# Mutating a nanobody against a DUF1828 domain-containing protein

Target, a DUF1828 domain-containing protein: MKKDEIELLGQAIGNYVAKSTKTIWVDKKTMQIATMMIDAYGDTVYVWVEEDGDHCRVSDGGRILFKLDPNEEDHELNETAEEIAVGSGYEFDEDHFEIYVDVDQQNLAQAVMKLAQLQVAISYLG

Starting nanobody, numbered sequentially like the target: QVQLVESGGGLVQAEGSLRLSCLVSGDVFDIAALGWYRQAPGKQREFVARILRYDYIEYADSVRGRFTISKDNSKKTLYLQMGSLQPEDTAVYYCRLRTKDAYWGQGTQVTVSS

In silico complex, binder last:
């Protein structure tokens, strides 16, 4: 593969990610993002972005823990998921079983993609 | 304190419909994950449907396409519209509110006759 063809492949991958990412507003300040990532259940990974002034909250909406433990019976699983999230630089909300981080606009896309990746990783704990 | 009161259960013939309601007292309705679970005699309690934060909705595969979960924030009420009911749907249906504390309603009986 020629050097120019490798750069075009990089752009094609980026364009594929962009085309495969769907965004919608779910209220005045909250966006739902359907990422291109697929979790261990074969399901699309979603991320929510809630605007709050100069910052945005990037959140899994508590979805991945409900998928892992729908009957809410496995406290060790919740602790493991929290440890993974904190180790990756995210926060864990014990009241909503939600993984999130608050970031500024410049870090928003990275935070979204890393949280999608984190959900995939956590999904394989099941 | 939080209280969950289910209503709307009853006896219905197969292929019939019922609408369950759950009135939630307390200031947790808008911030909590809300859901419906059911328990048939001699079986374990199972997940039916839930509304996650940001209003994302999930259903158990056994009810997808037949049941619809919804909520009314002004009335602090969670609903389950059940259609195309079958005898296998016979169970006590429980309203569930999830925070760090576990809250369950007392349940409402749904009986589907053949």
């Amino acid at each position: 593969m020629k050097k120019d063809e490798i750069e075009l492949l990089g752009q094609a991958i980026g364009n594929y990610v962009a085309k495969s990412t769907k965004t919608i507003w779910v209220d005045k300040k909250t966006m739902q993002i359907a990422t291109m990532m697929i979790d261990a259940y074969g399901d699309t990974v979603y991320v929510w972005v809630e605007e709050d002034g100069d910052h945005c909250r990037v959140s899994d909406g508590g979805r991945i823990l409900f998928k892992l433990d729908p009957n809410e019976e496995d406290h060790e699983l919740n602790e493991t998921a929290e440890e993974i999230a904190v180790g990756s630089g995210y926060e864990f909300d014990e009241d909503h079983f939600e993984i999130y981080v608050d970031v500024d606009q410049q870090n928003l896309a990275q935070a979204v993609m890393k949280l999608a990746q984190l959900q995939v990783a956590i999904s394989y704990l099941g | 304190q939080v209280q969950l009161v289910e209503s709307g259960g009853g006896l219905v013939q197969a292929e019939g419909s019922l609408r369950l309601s759950c009135l939630v007292s307390g200031d947790v309705f808008d911030i909590a994950a809300l859901g419906w679970y059911r328990q048939a005699p001699g079986k374990q309690r199972e997940f039916v449907a839930r509304i996650l934060r940001y209003d994302y909705i999930e259903y158990a595969d056994s009810v997808r396409g037949r049941f619809t979960i919804s909520k009314d924030n002004s009335k602090k009420t969670l609903y389950l519209q059940m259609g195309s009911l079958q005898p296998e749907d016979t169970a006590v249906y429980y309203c569930r509110l999830r925070t760090k504390d576990a809250y369950w309603g007392q349940g409402t009986q749904v009986t589907v006759s053949s």

All structures and changes in binding here are computed, not measured.

## L to I at position 34, R to K at position 53

In the binder's CDR1, L34 has no steady target contact, while R53 in CDR2 forms a salt bridge with target E98 and sits near the like charge of target R57. Against the target, these mutations make for a better predicted binder, which becomes the baseline.

K53 keeps both relationships, and I34 stays out of contact. Elsewhere, binder D30 gains a backbone hydrogen bond to target H96, and binder F47 and R50 settle against target P70. The benefit may be indirect and cannot be assigned to either mutation.

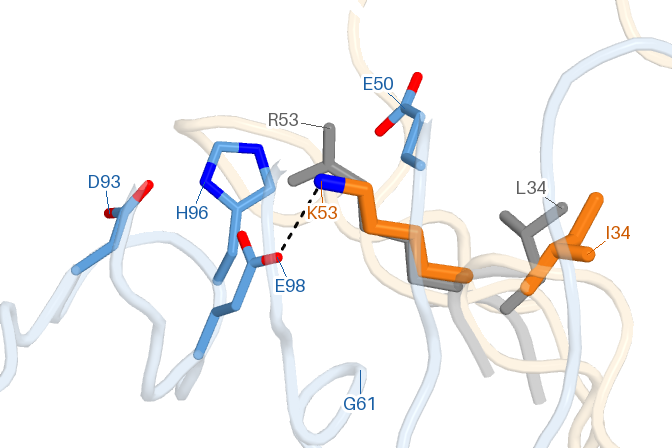
R to K at 53 and L to I at 34, with target H96 and E98; old side chains are gray, new ones orange and target residues blue. Here and below, any dashes link polar atoms that lie close in one sampled model; the description keeps to bonds found in a majority of the models.

## F to S at position 29, Y to F at position 54, E to L at position 58

Binder F29 makes no steady contact. Y54 lies against target T30, W48, S59 and G61 and hydrogen-bonds to target E50, while E58 only grazes the target helix carrying R63, F66 and K67. Predicted affinity after these mutations stands above that of the baseline, and all three carry forward.

S29 makes no contact either, and F54 keeps most of the packing without the hydrogen bond. L58 now rests on target F66 and K67. Leucine plausibly suits an aromatic ring and a lysine's hydrocarbon stem better than glutamate does, though its contribution is not isolated.

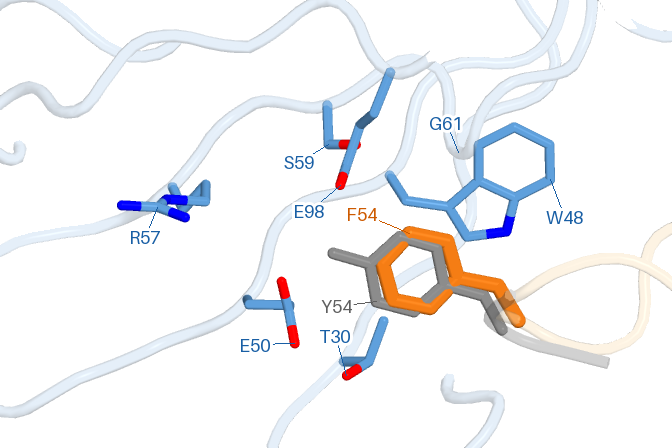
Y to F at 54, with target T30, W48, E50 and G61.

## D to E at position 30, K to L at position 53, F to Y at position 54

Binder D30 packs and hydrogen-bonds with target H96, K53 pairs with target E98, and F54 covers the patch around target W48. This form of the binder is predicted to grip the target less tightly, so the baseline stays.

E30 retains only the backbone bond. L53 touches target G61, H96 and E98 but cannot form a salt bridge, while Y54 regains the bond to target E50. The polar contacts lost at 30 and 53 may outweigh that gain.

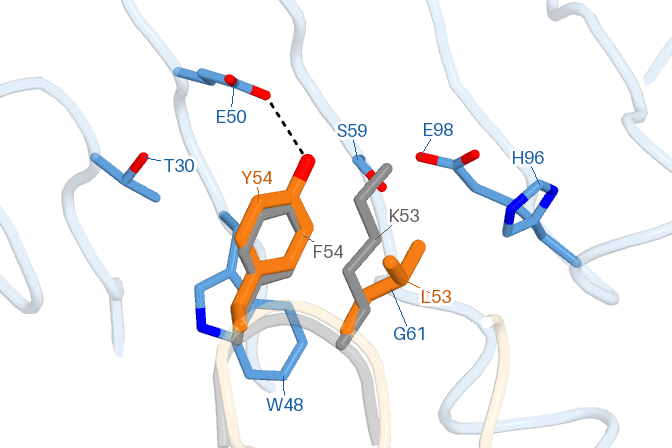
F to Y at 54 and K to L at 53, with target W48, E50, H96 and E98.

## D to S at position 30, A to D at position 32, K to E at position 53

Binder D30 holds target H96, A32 sits against target F66 and H96, and K53 bridges to target E98. The predicted outcome for this candidate is a large loss of affinity, and it is dropped.

No reliable pose emerges, so its contacts are unknown. Plausibly, E53 repels target E98 and D32 forces a charge against an aromatic ring.

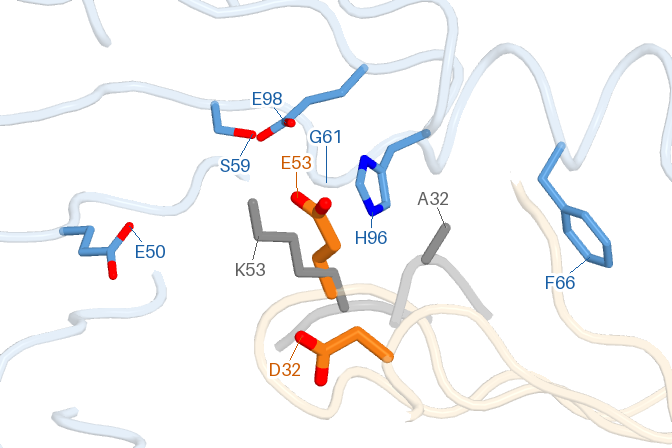
K to E at 53 and A to D at 32, with target F66, H96 and E98.

## D to G at position 55, R to Y at position 98

Binder D55 has no steady contact. In CDR3, R98 forms a salt bridge with target E72 and hydrogen-bonds to the backbone of target E94 and D95. Following these mutations, the binder is expected to bind less tightly than the baseline, which is retained.

G55 remains out of contact. Y98 packs against target F66 and E72 but loses the arginine's polar bonds, the likely cost among these acidic loops.

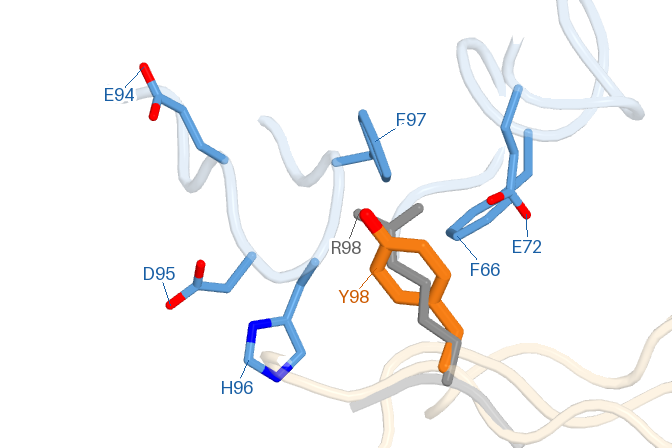
R to Y at 98, with target F66, E72, E94 and D95.

## L to T at position 52, F to Y at position 54

Binder L52 leans on target F66, and F54 on target T30, W48, E50 and G61. This candidate gives a predicted affinity loss and is set aside.

T52 still reaches target F66, and Y54 hydrogen-bonds to target E50. The contacts do not clearly explain the loss, though the smaller, more polar threonine may cover the ring less well.

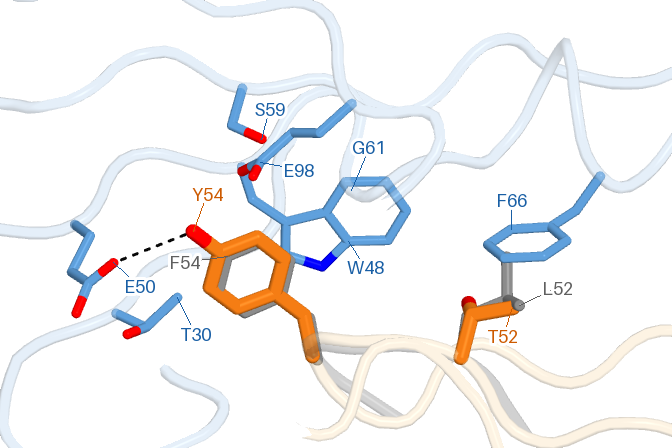
F to Y at 54 and L to T at 52, with target W48, E50 and F66.

## D to G at position 30, L to P at position 58

Binder D30 bonds to target H96, and L58 spans target F66 and K67. Against the target, these mutations make for a much worse predicted binder, and neither is kept.

G30 loses its contacts, P58 reaches only target F66, and binder A32 and A33 both leave that ring. Glycine may loosen CDR1, while proline, lacking a backbone NH, may distort the end of CDR2.

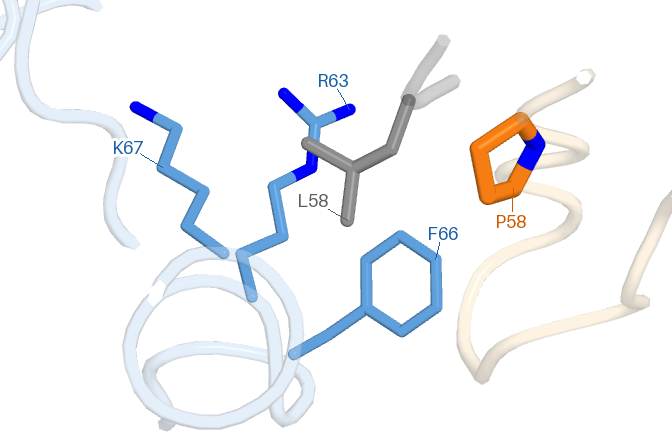
L to P at 58, with target R63, F66 and K67.

## K to I at position 53, Y to D at position 56

Binder K53 pairs with target E98. Y56 packs against target Y46, W48 and R63 and hydrogen-bonds to that arginine. Computed affinity after these mutations stands below that of the baseline, which remains in place.

I53 touches only target G61. D56 gains a salt bridge with target R63 but loses target Y46. The new charge pair apparently cannot repay the loss of both the aromatic ring and the lysine's bridge.

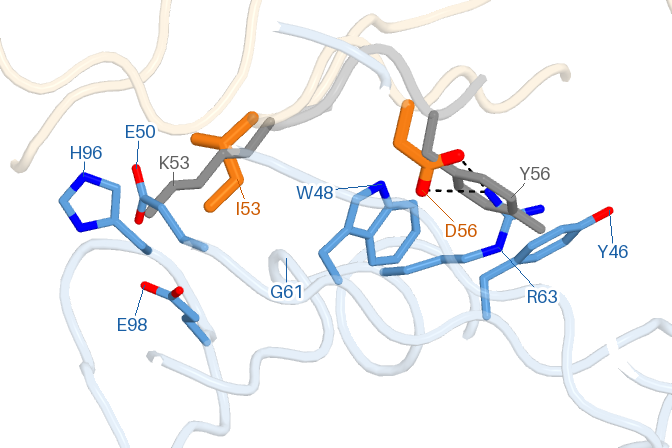
Y to D at 56 and K to I at 53, with target Y46, W48, R63 and E98.

## Y to L at position 56, L to V at position 58, R to L at position 96

Binder Y56 lies against target Y46, W48 and R63, L58 meets target F66 and K67, and R96 in CDR3 bridges to target E72. This form is predicted to grip the target far less tightly and is discarded.

Its position on the target is too uncertain to read contacts. Shrinking two packing residues while removing a salt bridge probably weakens several anchors at once.

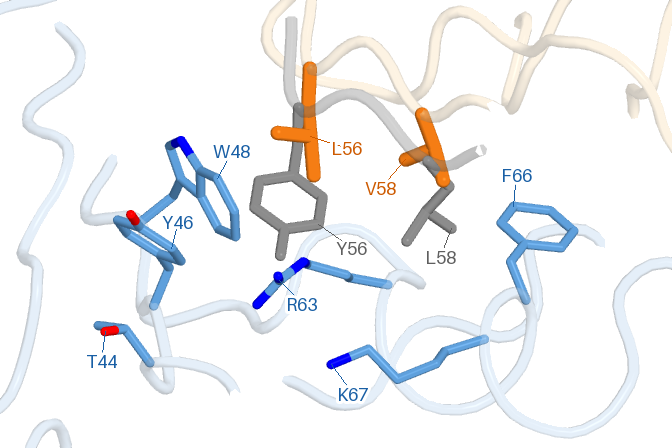
Y to L at 56 and L to V at 58, with target Y46, W48, F66 and K67.

## F to L at position 54, Y to F at position 56, L to M at position 58

Binder F54 and Y56 both touch target W48, with Y56 also bonding to target R63, and L58 rests on target F66 and K67. The predicted outcome is a steep loss of affinity, leaving the baseline unchanged.

L54 keeps only target W48, giving up T30, E50 and G61. F56 and M58 preserve their packing, but the hydrogen bond from 56 disappears, and binder D30 loosens its hold on target H96. Leucine probably covers the target's strands less well than a flat ring.

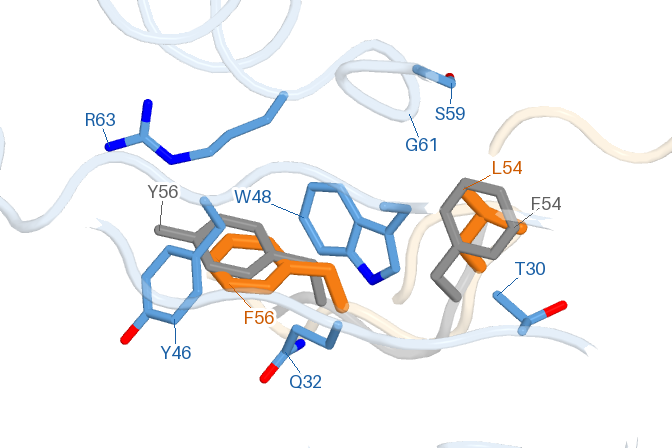
Y to F at 56 and F to L at 54, with target T30, Y46, W48 and R63.

## F to V at position 54, Y to F at position 56, K to I at position 100

Binder F54 covers target T30, W48, E50 and G61, Y56 bonds to target R63, and K100 in CDR3 just brushes target D95. Following these mutations, the binder is expected to bind less tightly, so none carries forward.

V54 reaches only target W48 and G61, F56 again lacks the hydrogen bond, and I100 packs against target D95. Reduced coverage at 54 and the missing hydroxyl at 56 are both plausible costs.

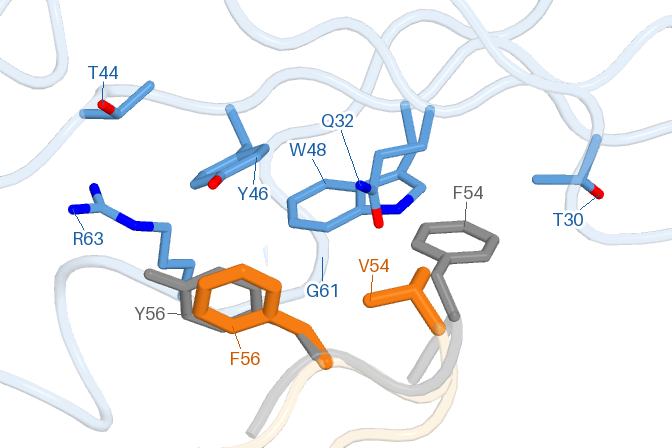
Y to F at 56 and F to V at 54, with target T30, W48, G61 and R63.

## F to Y at position 54, D to G at position 55, A to S at position 102

Binder F54 packs around target W48 and E50, whereas D55 and A102 have no steady target contact. This candidate gives a predicted affinity gain and becomes the baseline.

Y54 hydrogen-bonds to target E50, while G55 and S102 stay out of contact. Binder L52, K53 and R98 add packing on target R63, G61 and F66, respectively, although R50 loses a salt bridge with target E72. Glycine may help CDR2 turn and seat the tyrosine. Y54 and G55 each appeared in weaker candidates, so the effect may depend on their partners.

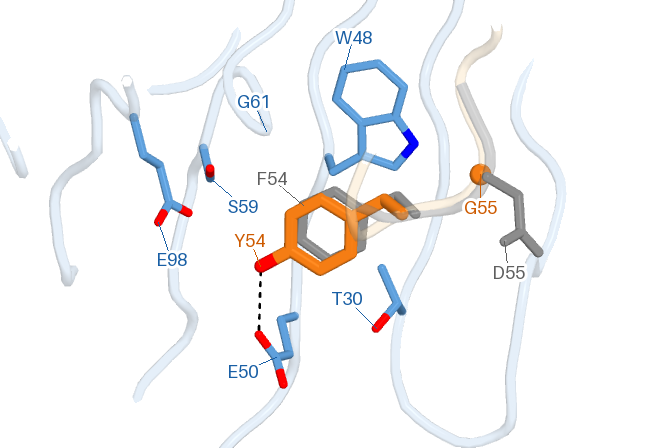
F to Y at 54 and D to G at 55, with target T30, W48, E50 and G61.

## A to S at position 32, K to R at position 53, L to D at position 58

Binder A32 touches target F66 and H96, K53 meets target G61 and E98, and L58 lies on target F66 and K67. Against the target, these mutations make for a much poorer predicted binder, and the baseline holds.

R53 keeps the salt bridge but leaves target G61. S32 and D58 both lose target F66, and D58 scarcely reaches target K67 despite their opposite charges. Losing nonpolar cover on that helix is the likeliest cause.

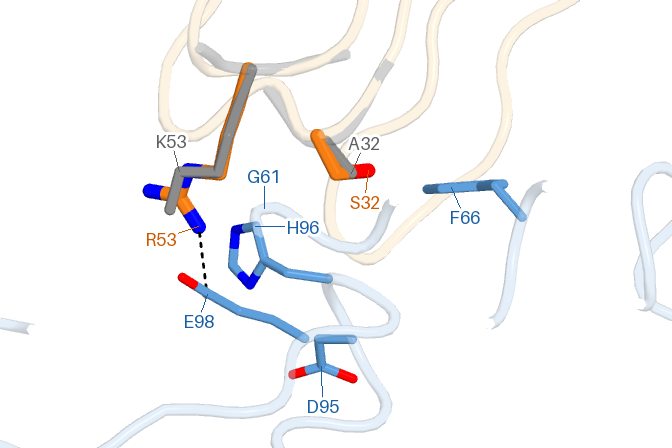
K to R at 53 and A to S at 32, with target G61, F66, H96 and E98.

## Y to E at position 54, Y to P at position 56

Both binder tyrosines pack against target W48, with Y54 bonding to target E50 and Y56 to target R63. Predicted affinity after these mutations stands far below that of the baseline, and the candidate is dropped.

The model finds no dependable pose. Both rings are gone, E54 would probably face the like charge of target E50, and proline may bend CDR2.

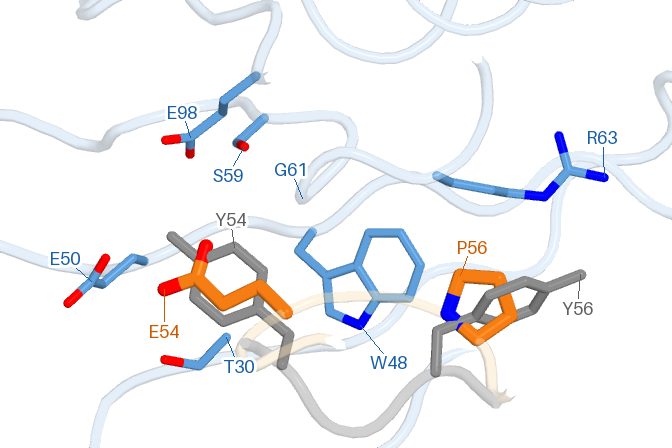
Y to E at 54 and Y to P at 56, laid onto the earlier design's pose, with target W48, E50 and R63.

## Y to F at position 54, I to P at position 57, R to H at position 98

Binder Y54 bonds to target E50, I57 has no steady contact, and R98 engages target E72, F66 and the D95 backbone. This form is predicted to grip the target less tightly and is not kept.

F54 packs without the hydrogen bond, and H98 trades the salt bridge for a hydrogen bond to target E72. P57 makes no contact, but neighboring L58 loses target K67. Weaker charge pairing or backbone strain could be responsible; phenylalanine at 54 was tolerated earlier.

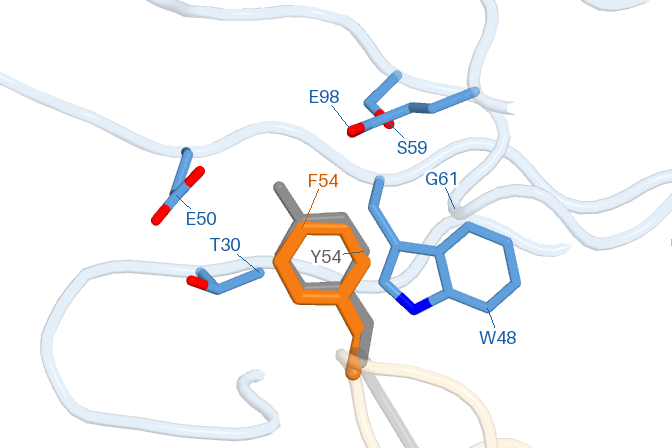
Y to F at 54, with target T30, W48, E50 and G61.

## A to Q at position 32, K to Y at position 53, Y to I at position 56

Binder A32 sits against target F66 and H96, K53 bridges to target E98, and Y56 contacts target Y46, W48 and R63. The predicted outcome is a large loss of affinity, so the baseline stands.

Q32 trades target F66 for D95, Y53 bonds to target H96 in place of the salt bridge, and I56 loses target Y46 and the bond to R63. Binder D30 and A33 also lose contacts, suggesting that the bulkier residues displace CDR1.

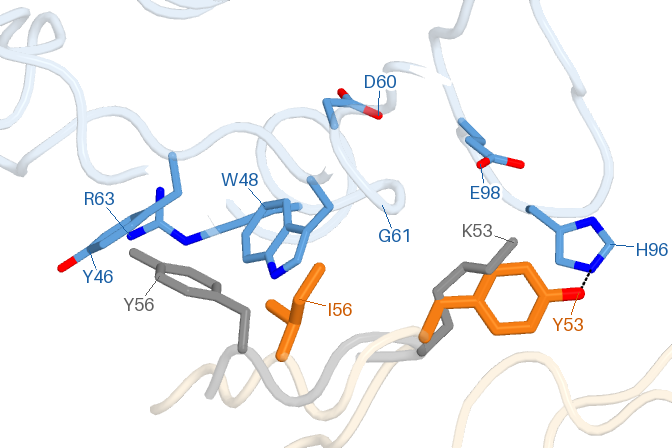
Y to I at 56 and K to Y at 53, with target Y46, W48, H96 and E98.

## The resulting design and what the target wants

The best design overall is: QVQLVESGGGLVQAEGSLRLSCLVSGDVSDIAAIGWYRQAPGKQREFVARILKYGYILYADSVRGRFTISKDNSKKTLYLQMGSLQPEDTAVYYCRLRTKDSYWGQGTQVTVSS

It differs from the start by S29, I34, K53, G55, L58 and S102, with position 54 back at tyrosine. It is predicted to bind far better than the start, through a confidently modelled interface.

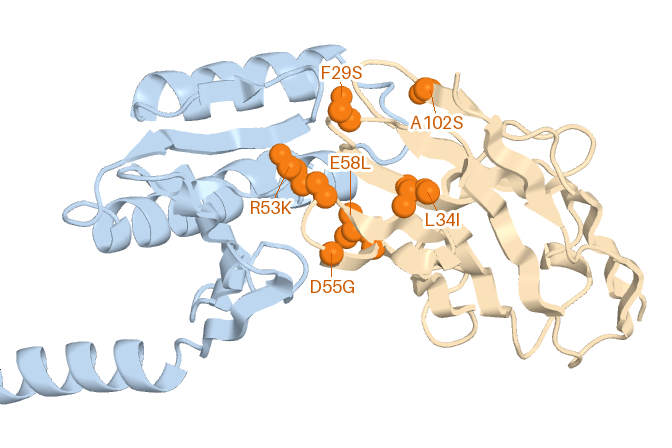
The final complex, with the target pale blue, the binder pale orange and side chains that differ from the start as orange spheres.

The predictions favor aromatic rings at binder positions 54 and 56, around target W48. Either Y or F can serve at 54, while every candidate replacing Y56 is predicted to be weaker. They also favor nonpolar cover for target F66, from small A32 and A33 and from L52 and L58, with binder F47 and R50 against target P70.

Around that core, the predictions favor positive charges facing acidic residues: binder K53 for target E98, and binder R96 and R98 for target E72. Binder D30 supplies a hold on target H96.

They disfavor losing those positive charges, non-aromatic residues at 54 or 56, polar replacements at 32, acids at 58 and prolines at 56 to 58. Because every candidate combines mutations, these preferences are inferred from patterns rather than from isolated effects.